The target is the protein aardvark from Phytophthora.

Target sequence: MTETNRQRILDANGIDAVLSAMQAFPQHSGVQKRSCWALLTLAGSDLMCDNIAMRGGLGAIIAAMLNCPADEHVQHYGSWALVNLLSGTERLQNFARREGVQEIAQAAHACFPEHEGIQEKTLEILRLLG

Starting antibody Fv, with the heavy and light chains each numbered sequentially: VH: QVQLQESGPGLVAPSQSLSITCTVSGFSSIVNSDNWVRQPPGKGLEWLGMIVPLNITMYNSALKSRLSISKDNSKSQVFLKMNSLHTDDTARYYCARLENPSSEYWGQGTTLTVSS VL: DIVLTQSPASLSASVGETVTITCRASGNIESRLAWYQQKQGKSPQLLVYSASKLADGVPSRFSGSGSGTQYSLKINSLQPEDFGSYYCQHRYGNPRTFGGGTKLEIK

Co-folded model of the target and the binder:
């Protein structure tokens, strides 16, 4: 994602543009990894996390991780974005439990045992949802 | 503490299918990968594939079309199936469980001979 | 797929000597390299993970090093029980692959 494109994603409807790309190309690991990265960088404040969640971002990240289980960038950026979105709100944590995010975190953790970022973020997800 | 035991048919004819069971005993974390590795006589190790939570599987690229890995958590068993056997599939087949980067448990392996 | 090239293919050394085995990866594996020992007729055993960290119970005479595409396993002060074959394996992405192995014979 270029600096100019990142700025436009941060505009009033930039979240919707990212989510639309994810829905249009669900099996394209390049799109999914860049989209997870974009959502991760946007998830820097409680307001932005709420905005991402209201627009269906949690579900989109879940789908990305399920569709691209072998892509370490999707798993790393996706799990990191999940940590940011799940921190501080019980409602999103309950939704994540129902959608099987614990199992998604366990799968990423098992698949990339020596990826420090994935290990850290997946364990944090399991802590938040435990 | 964790112990793995492979069991399989021993001898199979070419073109038939192989099914090997890995039985895991002892305490084991639910966050792990179960791997299959084979070793032809006098040769090196070959990773065949693995299964992780959500039954997500990954396979050796050259063998992918002939392999299937599955598990039954209620019985603590992991299964390897291989179709369309060739004589060069003759090897010792191992299962291994990686619980964390520093802790990996191996079965003793079971020998498969593919011969007409 | 990442190809791992081990050298030497075989090696003879005396008890008390220090030996080094190398593993070269066809692409950057970010230090996600494991070393295994396999004694004659036995299952492989993990020695080193993450290029340089010792697995549980492994004697300190074993050490791993390297980064990027170039990795080494060093065995100081060889003991008779170190005889066997040694394999590197990467855990960088999938599929996982093993090196071709190094057979260590102790004289």
């Amino acid at each position: 994602m270029t600096e100019t494109n990142r700025q436009r994603i941060l505009d009033a409807n930039g979240i919707d543009a990212v989510l639309s790309a994810m829905q249009a190309f669900p099996q394209h690991s390049g799109v999914q990894k860049r989209s997870c990265w974009a959502l991760l960088t946007l998830a820097g404040s409680d307001l932005m996390c709420d905005n991402i969640a209201m627009r269906g971002g949690l579900g989109a990240i879940i789908a990305a991780m399920l569709n691209c289980p072998a892509d370490e960038h999707v798993q790393h950026y996706g799990s990191w974005a999940l940590v940011n979105l799940l921190s501080g709100t019980e409602r999103l944590q309950n939704f994540a439990r129902r959608e099987g995010v614990q199992e998604i975190a366990q799968a990423a953790h098992a698949c990339f045992p020596e990826h420090e970022g994935i290990q850290e973020k997946t364990l944090e997800i399991l802590r938040l949802l435990g | 503490q964790v112990q793995l035991q492979e069991s399989g048919p021993g001898l199979v004819a070419p073109s038939q299918s192989l099914s090997i069971t890995c039985t895991v005993s002892g305490f084991s974390s639910i966050v792990n990968s179960d791997n299959w590795v084979r070793q032809p006589p006098g040769k090196g190790l070959e990773w065949l594939g693995m299964i992780v939570p959500l039954n997500i599987t990954m396979y050796n690229s050259a063998l992918k079309s002939r392999l299937s890995i599955s598990k039954d958590n209620s019985k603590s068993q992991v299964f390897l199936k291989m179709n369309s056997l060739h004589t060069d599939d003759t090897a010792r087949y191992y299962c291994a469980r990686l619980e964390n980067p520093s802790s990996e448990y191996w079965g003793q392996g079971t020998t498969l001979t593919v011969s007409s | 797929d990442i190809v791992l090239t081990q050298s030497p293919a075989s090696l003879s050394a005396s008890v008390g000597e220090t030996v080094t085995i190398t593993c070269r990866a066809s692409g950057n594996i970010e230090s996600r390299l494991a070393w295994y020992q396999q004694k004659q007729g036995k299952s492989p055993q993990l020695l080193v993970y993450s290029a340089s960290k010792l697995a549980d119970g492994v004697p300190s005479r074993f050490s791993g090093s390297g980064s990027g595409t170039q990795y080494s396993l060093k065995i100081n002060s060889l003991q008779p029980e170190d005889f066997g074959s040694y394999y590197c394996q990467h855990r960088y992405g999938n599929p996982r692959t093993f090196g071709g192995g190094t057979k260590l014979e102790i004289k």

All structures and binding outcomes here are computed predictions, and none has been tested by experiment.

## Variant 1: heavy position 53

The edit was P to L at heavy position 53, and the result was a large predicted loss. In the starting design, which served as the first template, this CDR-H2 proline rested against Q106 and A107 on a target helix. With leucine, the model could not place the antibody with confidence. The longer side chain may have been hard to fit so close to the helix, though there were no new contacts to confirm that.

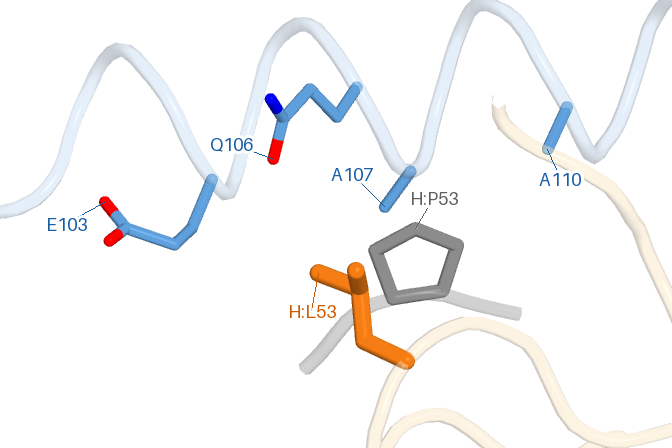
P to L at heavy position 53 beside target E103, Q106, A107 and A110, with the old side chain in gray, the new one in orange and target residues in blue. In every panel, a dashed line is a polar contact in that particular model; the text goes by what most predictions agree on, which may be fewer bonds.

## Variant 2: heavy 98 and light 32

This variant combined L to S at heavy position 98 with R to T at light position 32. It was much less likely to bind, by the model. Heavy L98 in CDR-H3 had leaned on target P113, whereas serine found no lasting contact. Light R32 in CDR-L1 had formed a salt bridge with target E72 and lain against E114 and H115; threonine only grazed E114. Removing a long, positive side chain from this acidic patch was a plausible cause, but the two edits were not tested apart.

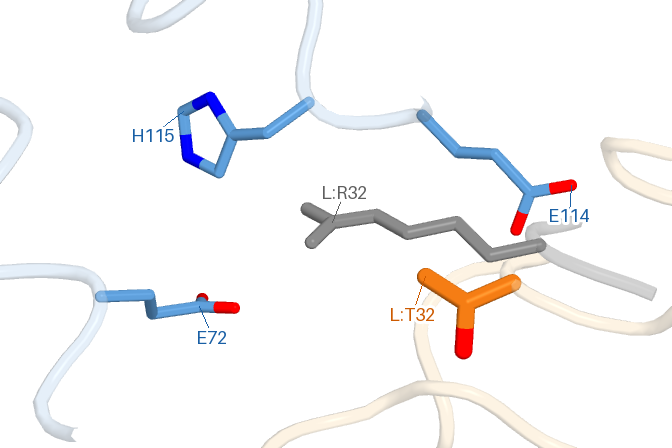
R to T at light position 32, with target E72, E114 and H115.

## Variant 3: heavy 33 and light 31, 32 and 50

The edits were S to G at heavy position 33, S to G at light 31, R to H at light 32 and S to Q at light 50. Together they brought a large predicted loss, and no reliable complex emerged. The serines replaced by glycine had been marginal, with heavy S33 near target A110 and light S31 near target E114. More was at stake at light R32, with its salt bridge to target E72, and light S50 in CDR-L2, which had a backbone hydrogen bond to E114. Histidine is shorter than arginine and mostly neutral, so it was probably a poor substitute.

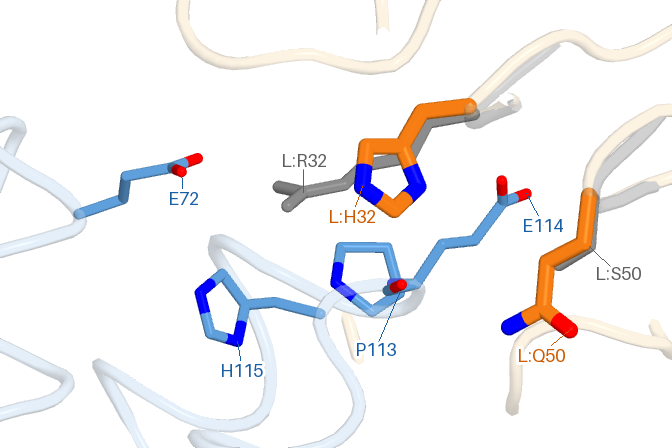
R to H at light position 32 and S to Q at light position 50, laid onto the template's pose, with target E72, P113, E114 and H115.

## Variant 4: heavy 30 and light 49

I to N at heavy position 30 and Y to R at light position 49 left predicted binding about the same. Heavy I30 in CDR-H1 had sat against target Q106, which asparagine only brushed. Light 49, a framework position, stayed at the fringe of target E114 despite its new positive charge.

Elsewhere, heavy L98 and P101 lost their hold on target P113, while heavy N100 gained a hydrogen bond to target H109 and heavy V52 reached target C111. These shifts may have cancelled out. The template was kept.

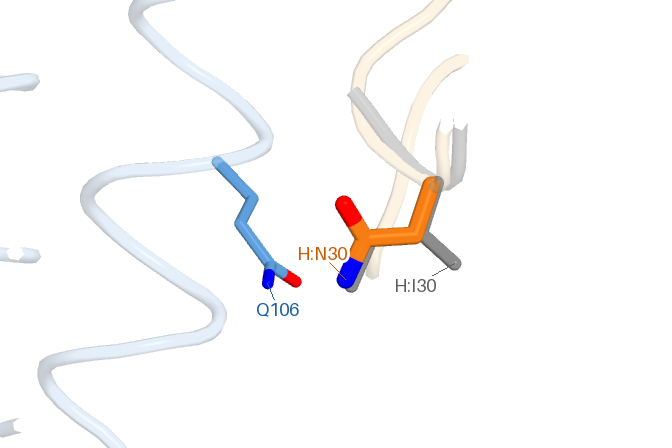
I to N at heavy position 30, with target Q106.

## Variant 5: heavy 33 and light 31, 32 and 92

Here S to H at heavy position 33 came with S to P at light 31, R to K at light 32 and Y to K at light 92. The model rated the variant far less likely to bind and gave it no dependable placement. Heavy S33, light S31 and light Y92 had only skimmed target A110, E114 and E72, respectively. Lysine preserved the charge of light R32 but lacked its flat guanidinium group, which pairs well with glutamate. The neighbouring proline could also have distorted CDR-L1, so the cause remained open.

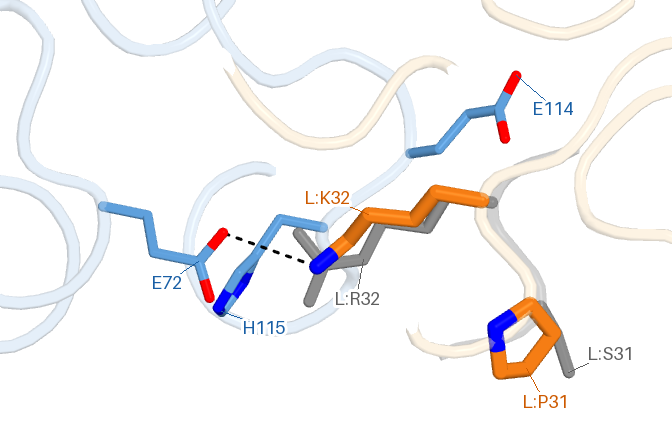
R to K at light position 32 and S to P at light position 31, with target E72, E114 and H115.

## Variant 6: heavy 53 and light 32

Pairing P to I at heavy position 53 with R to K at light position 32 gave a predicted loss. Isoleucine kept the contacts with target Q106 and A107 and added E103, and heavy V52 picked up target C111. Lysine still lay along target E114 and H115, but the salt bridge to E72 was gone. That suggested positive charge alone was not enough at light 32, although the isoleucine may have contributed to the loss too.

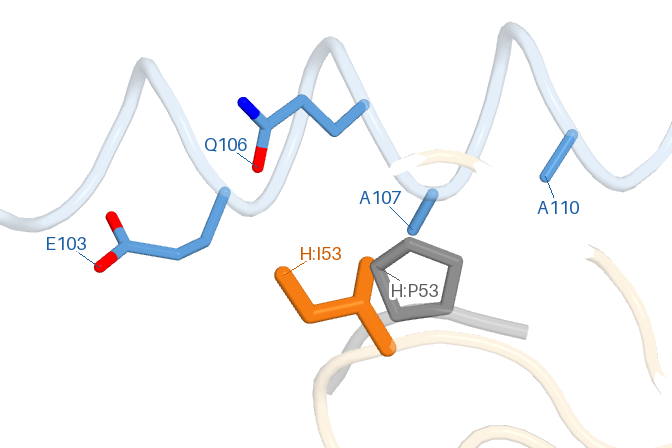
P to I at heavy position 53, with target E103, Q106, A107 and A110.

## Variant 7: light position 94

A single edit, N to P at light position 94, produced a predicted gain. Asparagine in CDR-L3 had hardly reached target C111, while proline settled against it. Light R96, already hydrogen bonded to the backbone of C111, gained a bond to the backbone of target A110. Proline's nonpolar ring suits a cysteine neighbour, and its restricted backbone may have steadied the loop where it met the end of the target helix. This variant became the template.

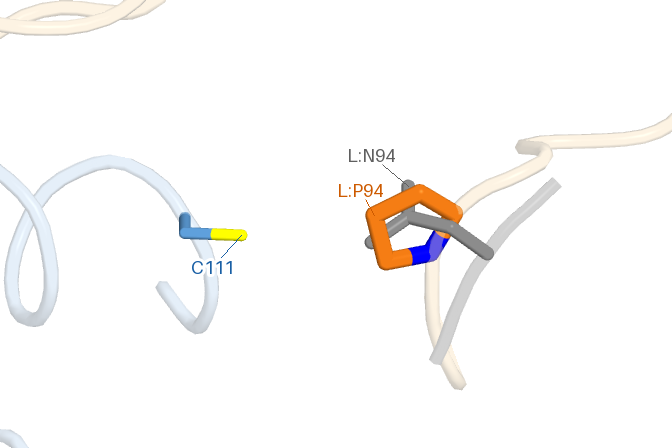
N to P at light position 94, with target C111.

## Variant 8: heavy 56 and light 49

The edits I to M at heavy position 56 and Y to L at light position 49 made the antibody much less likely to bind, by the model. Heavy I56 in CDR-H2 had rested on target P69; methionine kept that contact and extended to L66. Light 49 remained just within reach of target E114. The contacts did not explain the drop, and touching more of the target was evidently no guarantee of a better prediction.

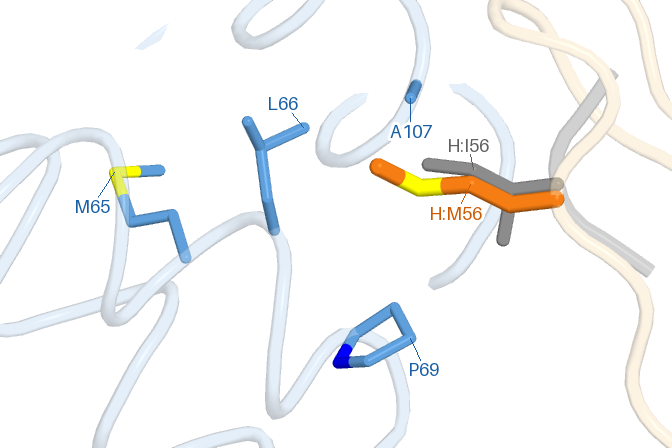
I to M at heavy position 56, with target M65, L66, P69 and A107.

## Variant 9: heavy 31 and 101

V to I at heavy position 31, together with P to A at heavy position 101, yielded a predicted gain. Neither changed partners. Isoleucine in CDR-H1 met target Q106, H109 and A110 as valine had, and alanine in CDR-H3 took over proline's place against target P113 and E114. An extra carbon at 31 may have filled the space along the helix better, or alanine may have let CDR-H3 relax, but the contacts could not say which. Both edits entered the template.

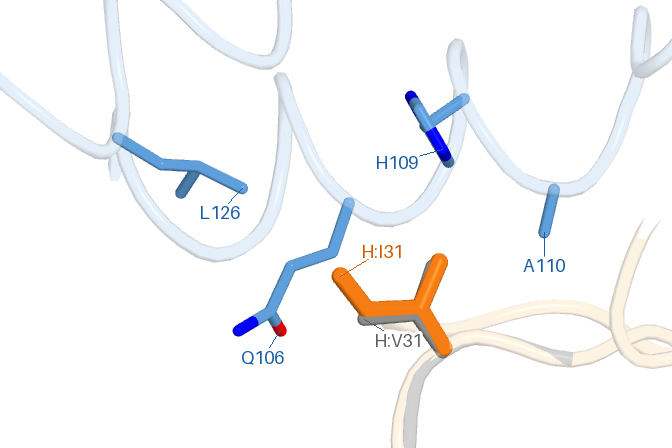
V to I at heavy position 31, with target Q106, H109, A110 and L126.

## Variant 10: heavy 53 and light 30, 32 and 50

This variant carried P to S at heavy position 53, E to K at light 30, R to L at light 32 and S to Y at light 50. A large predicted loss followed, with no trustworthy docking. Light E30 had sat close to the like-charged target E72, so reversing its charge was chemically reasonable. However, leucine could not replace the salt bridge from light R32 to E72, and tyrosine put a bulky ring where light S50 had hydrogen bonded to target E114. Heavy 53 also became polar beside target Q106 and A107. Any benefit of the charge reversal was hidden.

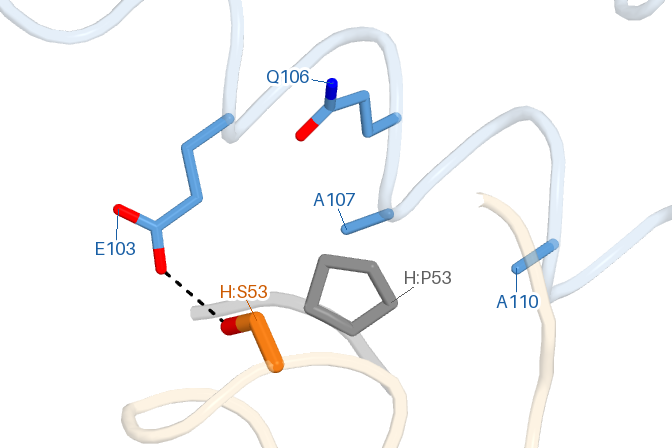
P to S at heavy position 53, with target E103, Q106, A107 and A110.

## Variant 11: heavy 31 and 32 and light 31 and 94

The edits were I to V at heavy position 31, N to Y at heavy 32, S to G at light 31 and P to N at light 94. By the model, the variant was less likely to bind. Valine retained isoleucine's partners, tyrosine stayed marginal at target A110, and glycine made only a faint new contact with target E114. The clearest change was at light 94, where proline had been nestled among target A70, C111 and F112 and asparagine merely grazed A70. This agreed with variant 7, though it did not isolate the proline.

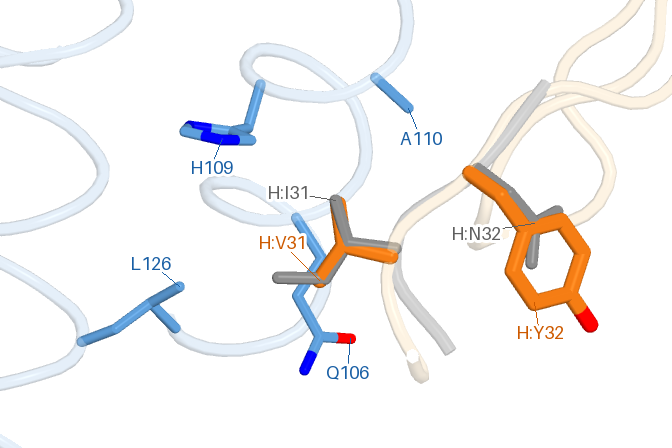
I to V at heavy position 31 and N to Y at heavy position 32, with target Q106, H109, A110 and L126.

## Variant 12: heavy 31, 52 and 53 and light 50

I to Y at heavy position 31, V to Y at heavy 52, P to H at heavy 53 and S to R at light 50 led to a large predicted loss. The model found no convincing arrangement of the complex. The original heavy residues had lined the target helix from Q106 to A110, with V52 over A107 and A110. Such small alanines let a partner approach closely, so the new aromatic rings probably crowded the surface. Arginine could in principle pair with target E114, but it replaced a serine already hydrogen bonded there.

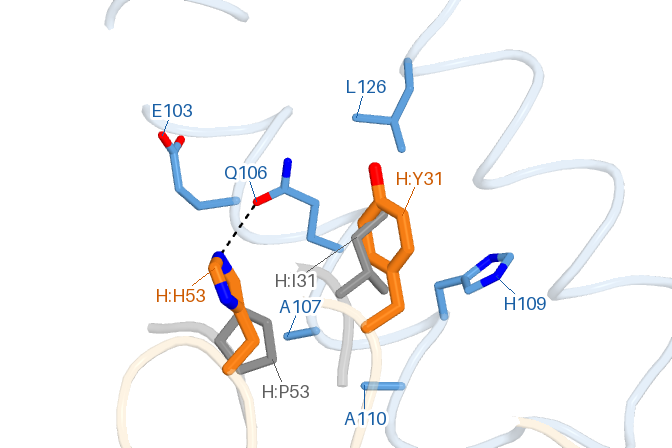
I to Y at heavy position 31 and P to H at heavy position 53, with target E103, Q106, A107, H109, A110 and L126.

## Variant 13: heavy 31 and light 91

With I to E at heavy position 31 and R to M at light position 91, the design was far less likely to bind, by the model, and its position on the target was uncertain. Glutamate brought a charge where isoleucine had offered a nonpolar surface to target Q106, H109 and A110. Methionine removed the charge through which light R91 in CDR-L3 had formed a salt bridge with target E114. Either could have been responsible.

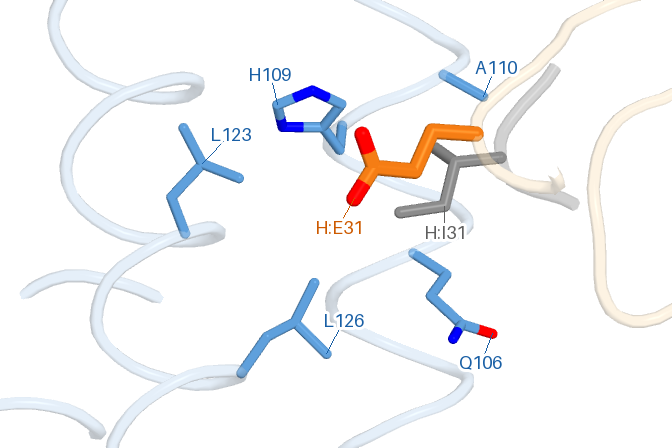
I to E at heavy position 31, with target Q106, H109, A110, L123 and L126.

## Variant 14: heavy position 100

Changing N to T at heavy position 100 made no appreciable difference to predicted binding. Both small polar residues sat at the edge of target P113, suggesting that this CDR-H3 position contributed little in this template. The edit was not carried forward.

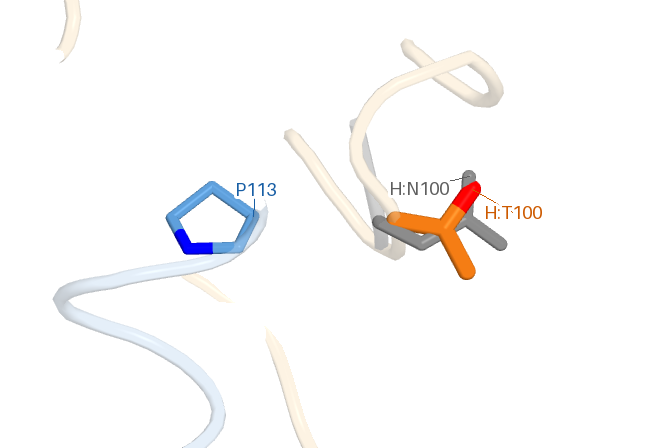
N to T at heavy position 100, with target P113.

## Variant 15: heavy 50 and 54 and light 49 and 91

This set comprised M to Y at heavy position 50, L to I at heavy 54, Y to F at light 49 and R to H at light 91. The predicted loss was large, and the model could not settle on a complex. Heavy L54 had lain against target E103 and I104, a fit that isoleucine's different branching might have disturbed. Heavy M50 and light Y49 had only light contact with target C111 and E114, respectively. As in variant 13, the arginine paired with E114 was removed, making it a suspect without proving the case.

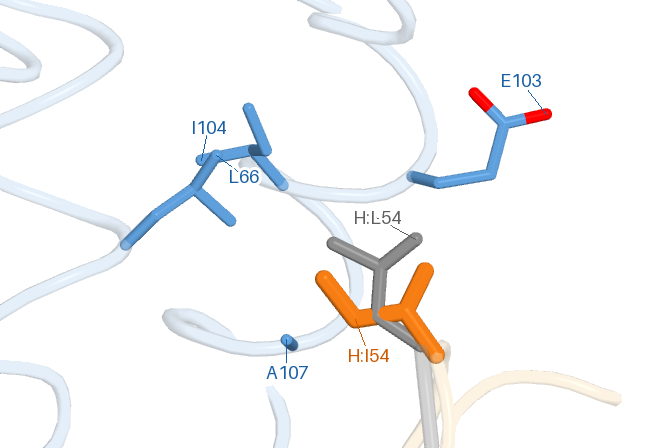
L to I at heavy position 54, with target L66, E103, I104 and A107.

## Variant 16: heavy 53, 58 and 98 and light 95

P to A at heavy position 53, M to F at heavy 58, L to K at heavy 98 and P to F at light 95 together gave a predicted gain. Alanine held on to target Q106 and A107 and added E103, perhaps because the loop could sit closer. Heavy F58 covered target P69, A70 and C111 as methionine had, a nonpolar patch well suited to a flat ring. Light F95 came just within reach of A70, where proline had made no regular contact.

Meanwhile, heavy K98 gave up leucine's contact with target P113, and heavy I31 lost target A110. The contact at 98 was therefore dispensable here, which pointed further toward light R32 in variant 2. No single edit could be credited, and all four were kept.

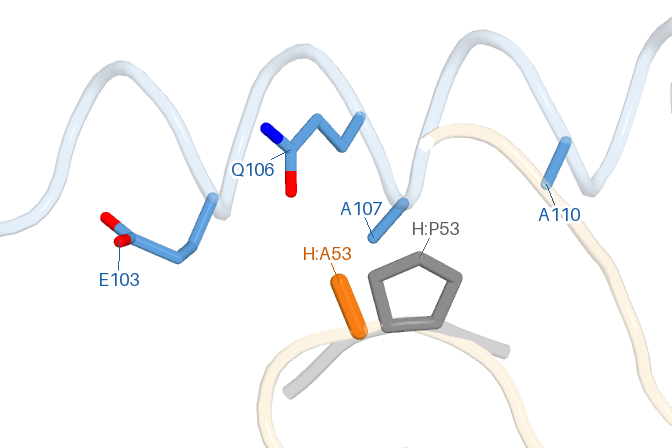
P to A at heavy position 53, with target E103, Q106, A107 and A110.

## The resulting design

Variant 16 was the best design overall, with a confidently modelled interface and a large predicted gain over the start. It carried heavy I31, A53, F58, K98 and A101, and light P94 and F95.

Final sequence: VH: QVQLQESGPGLVAPSQSLSITCTVSGFSSIINSDNWVRQPPGKGLEWLGMIVALNITFYNSALKSRLSISKDNSKSQVFLKMNSLHTDDTARYYCARKENASSEYWGQGTTLTVSS VL: DIVLTQSPASLSASVGETVTITCRASGNIESRLAWYQQKQGKSPQLLVYSASKLADGVPSRFSGSGSGTQYSLKINSLQPEDFGSYYCQHRYGPFRTFGGGTKLEIK

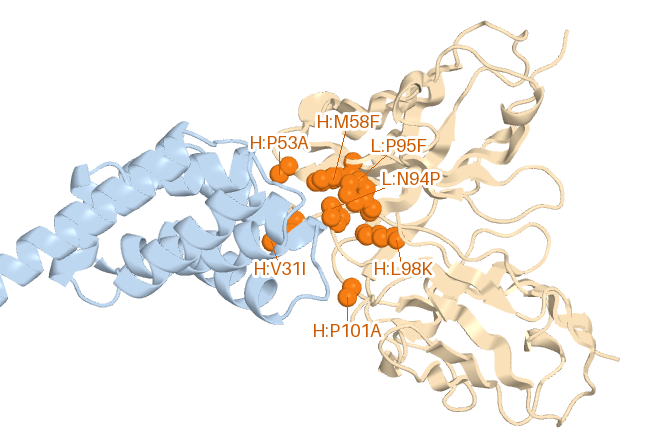
The whole final complex, with the target in pale blue, the antibody in pale orange and side chains that differ from the start as orange spheres.

## What this target wants from a binder

The predictions favored small to medium nonpolar side chains along the target helix from E103 to C111. Heavy I31 met target Q106, H109 and L126, while heavy V52, A53 and L54 covered much of the helix face. The adjoining target patch of P69, A70 and C111 suited the nonpolar heavy M50, I56 and F58. Proline at light 94, against target A70, C111 and F112, was the only edit to give a predicted gain on its own.

On the acidic side, the predictions favored arginine at light 32 for target E72 and at light 91 for target E114. Light S50 hydrogen bonded to E114, and light R96 to the backbone of target C111. Every variant that replaced light R32, S50 or R91 was a predicted loss, although each carried other edits too.

The model argued most directly against leucine at heavy 53. With less certainty, it also disfavored aromatic rings crowded against the helix, a negative charge at heavy 31, and trading the arginine at light 32 even for lysine.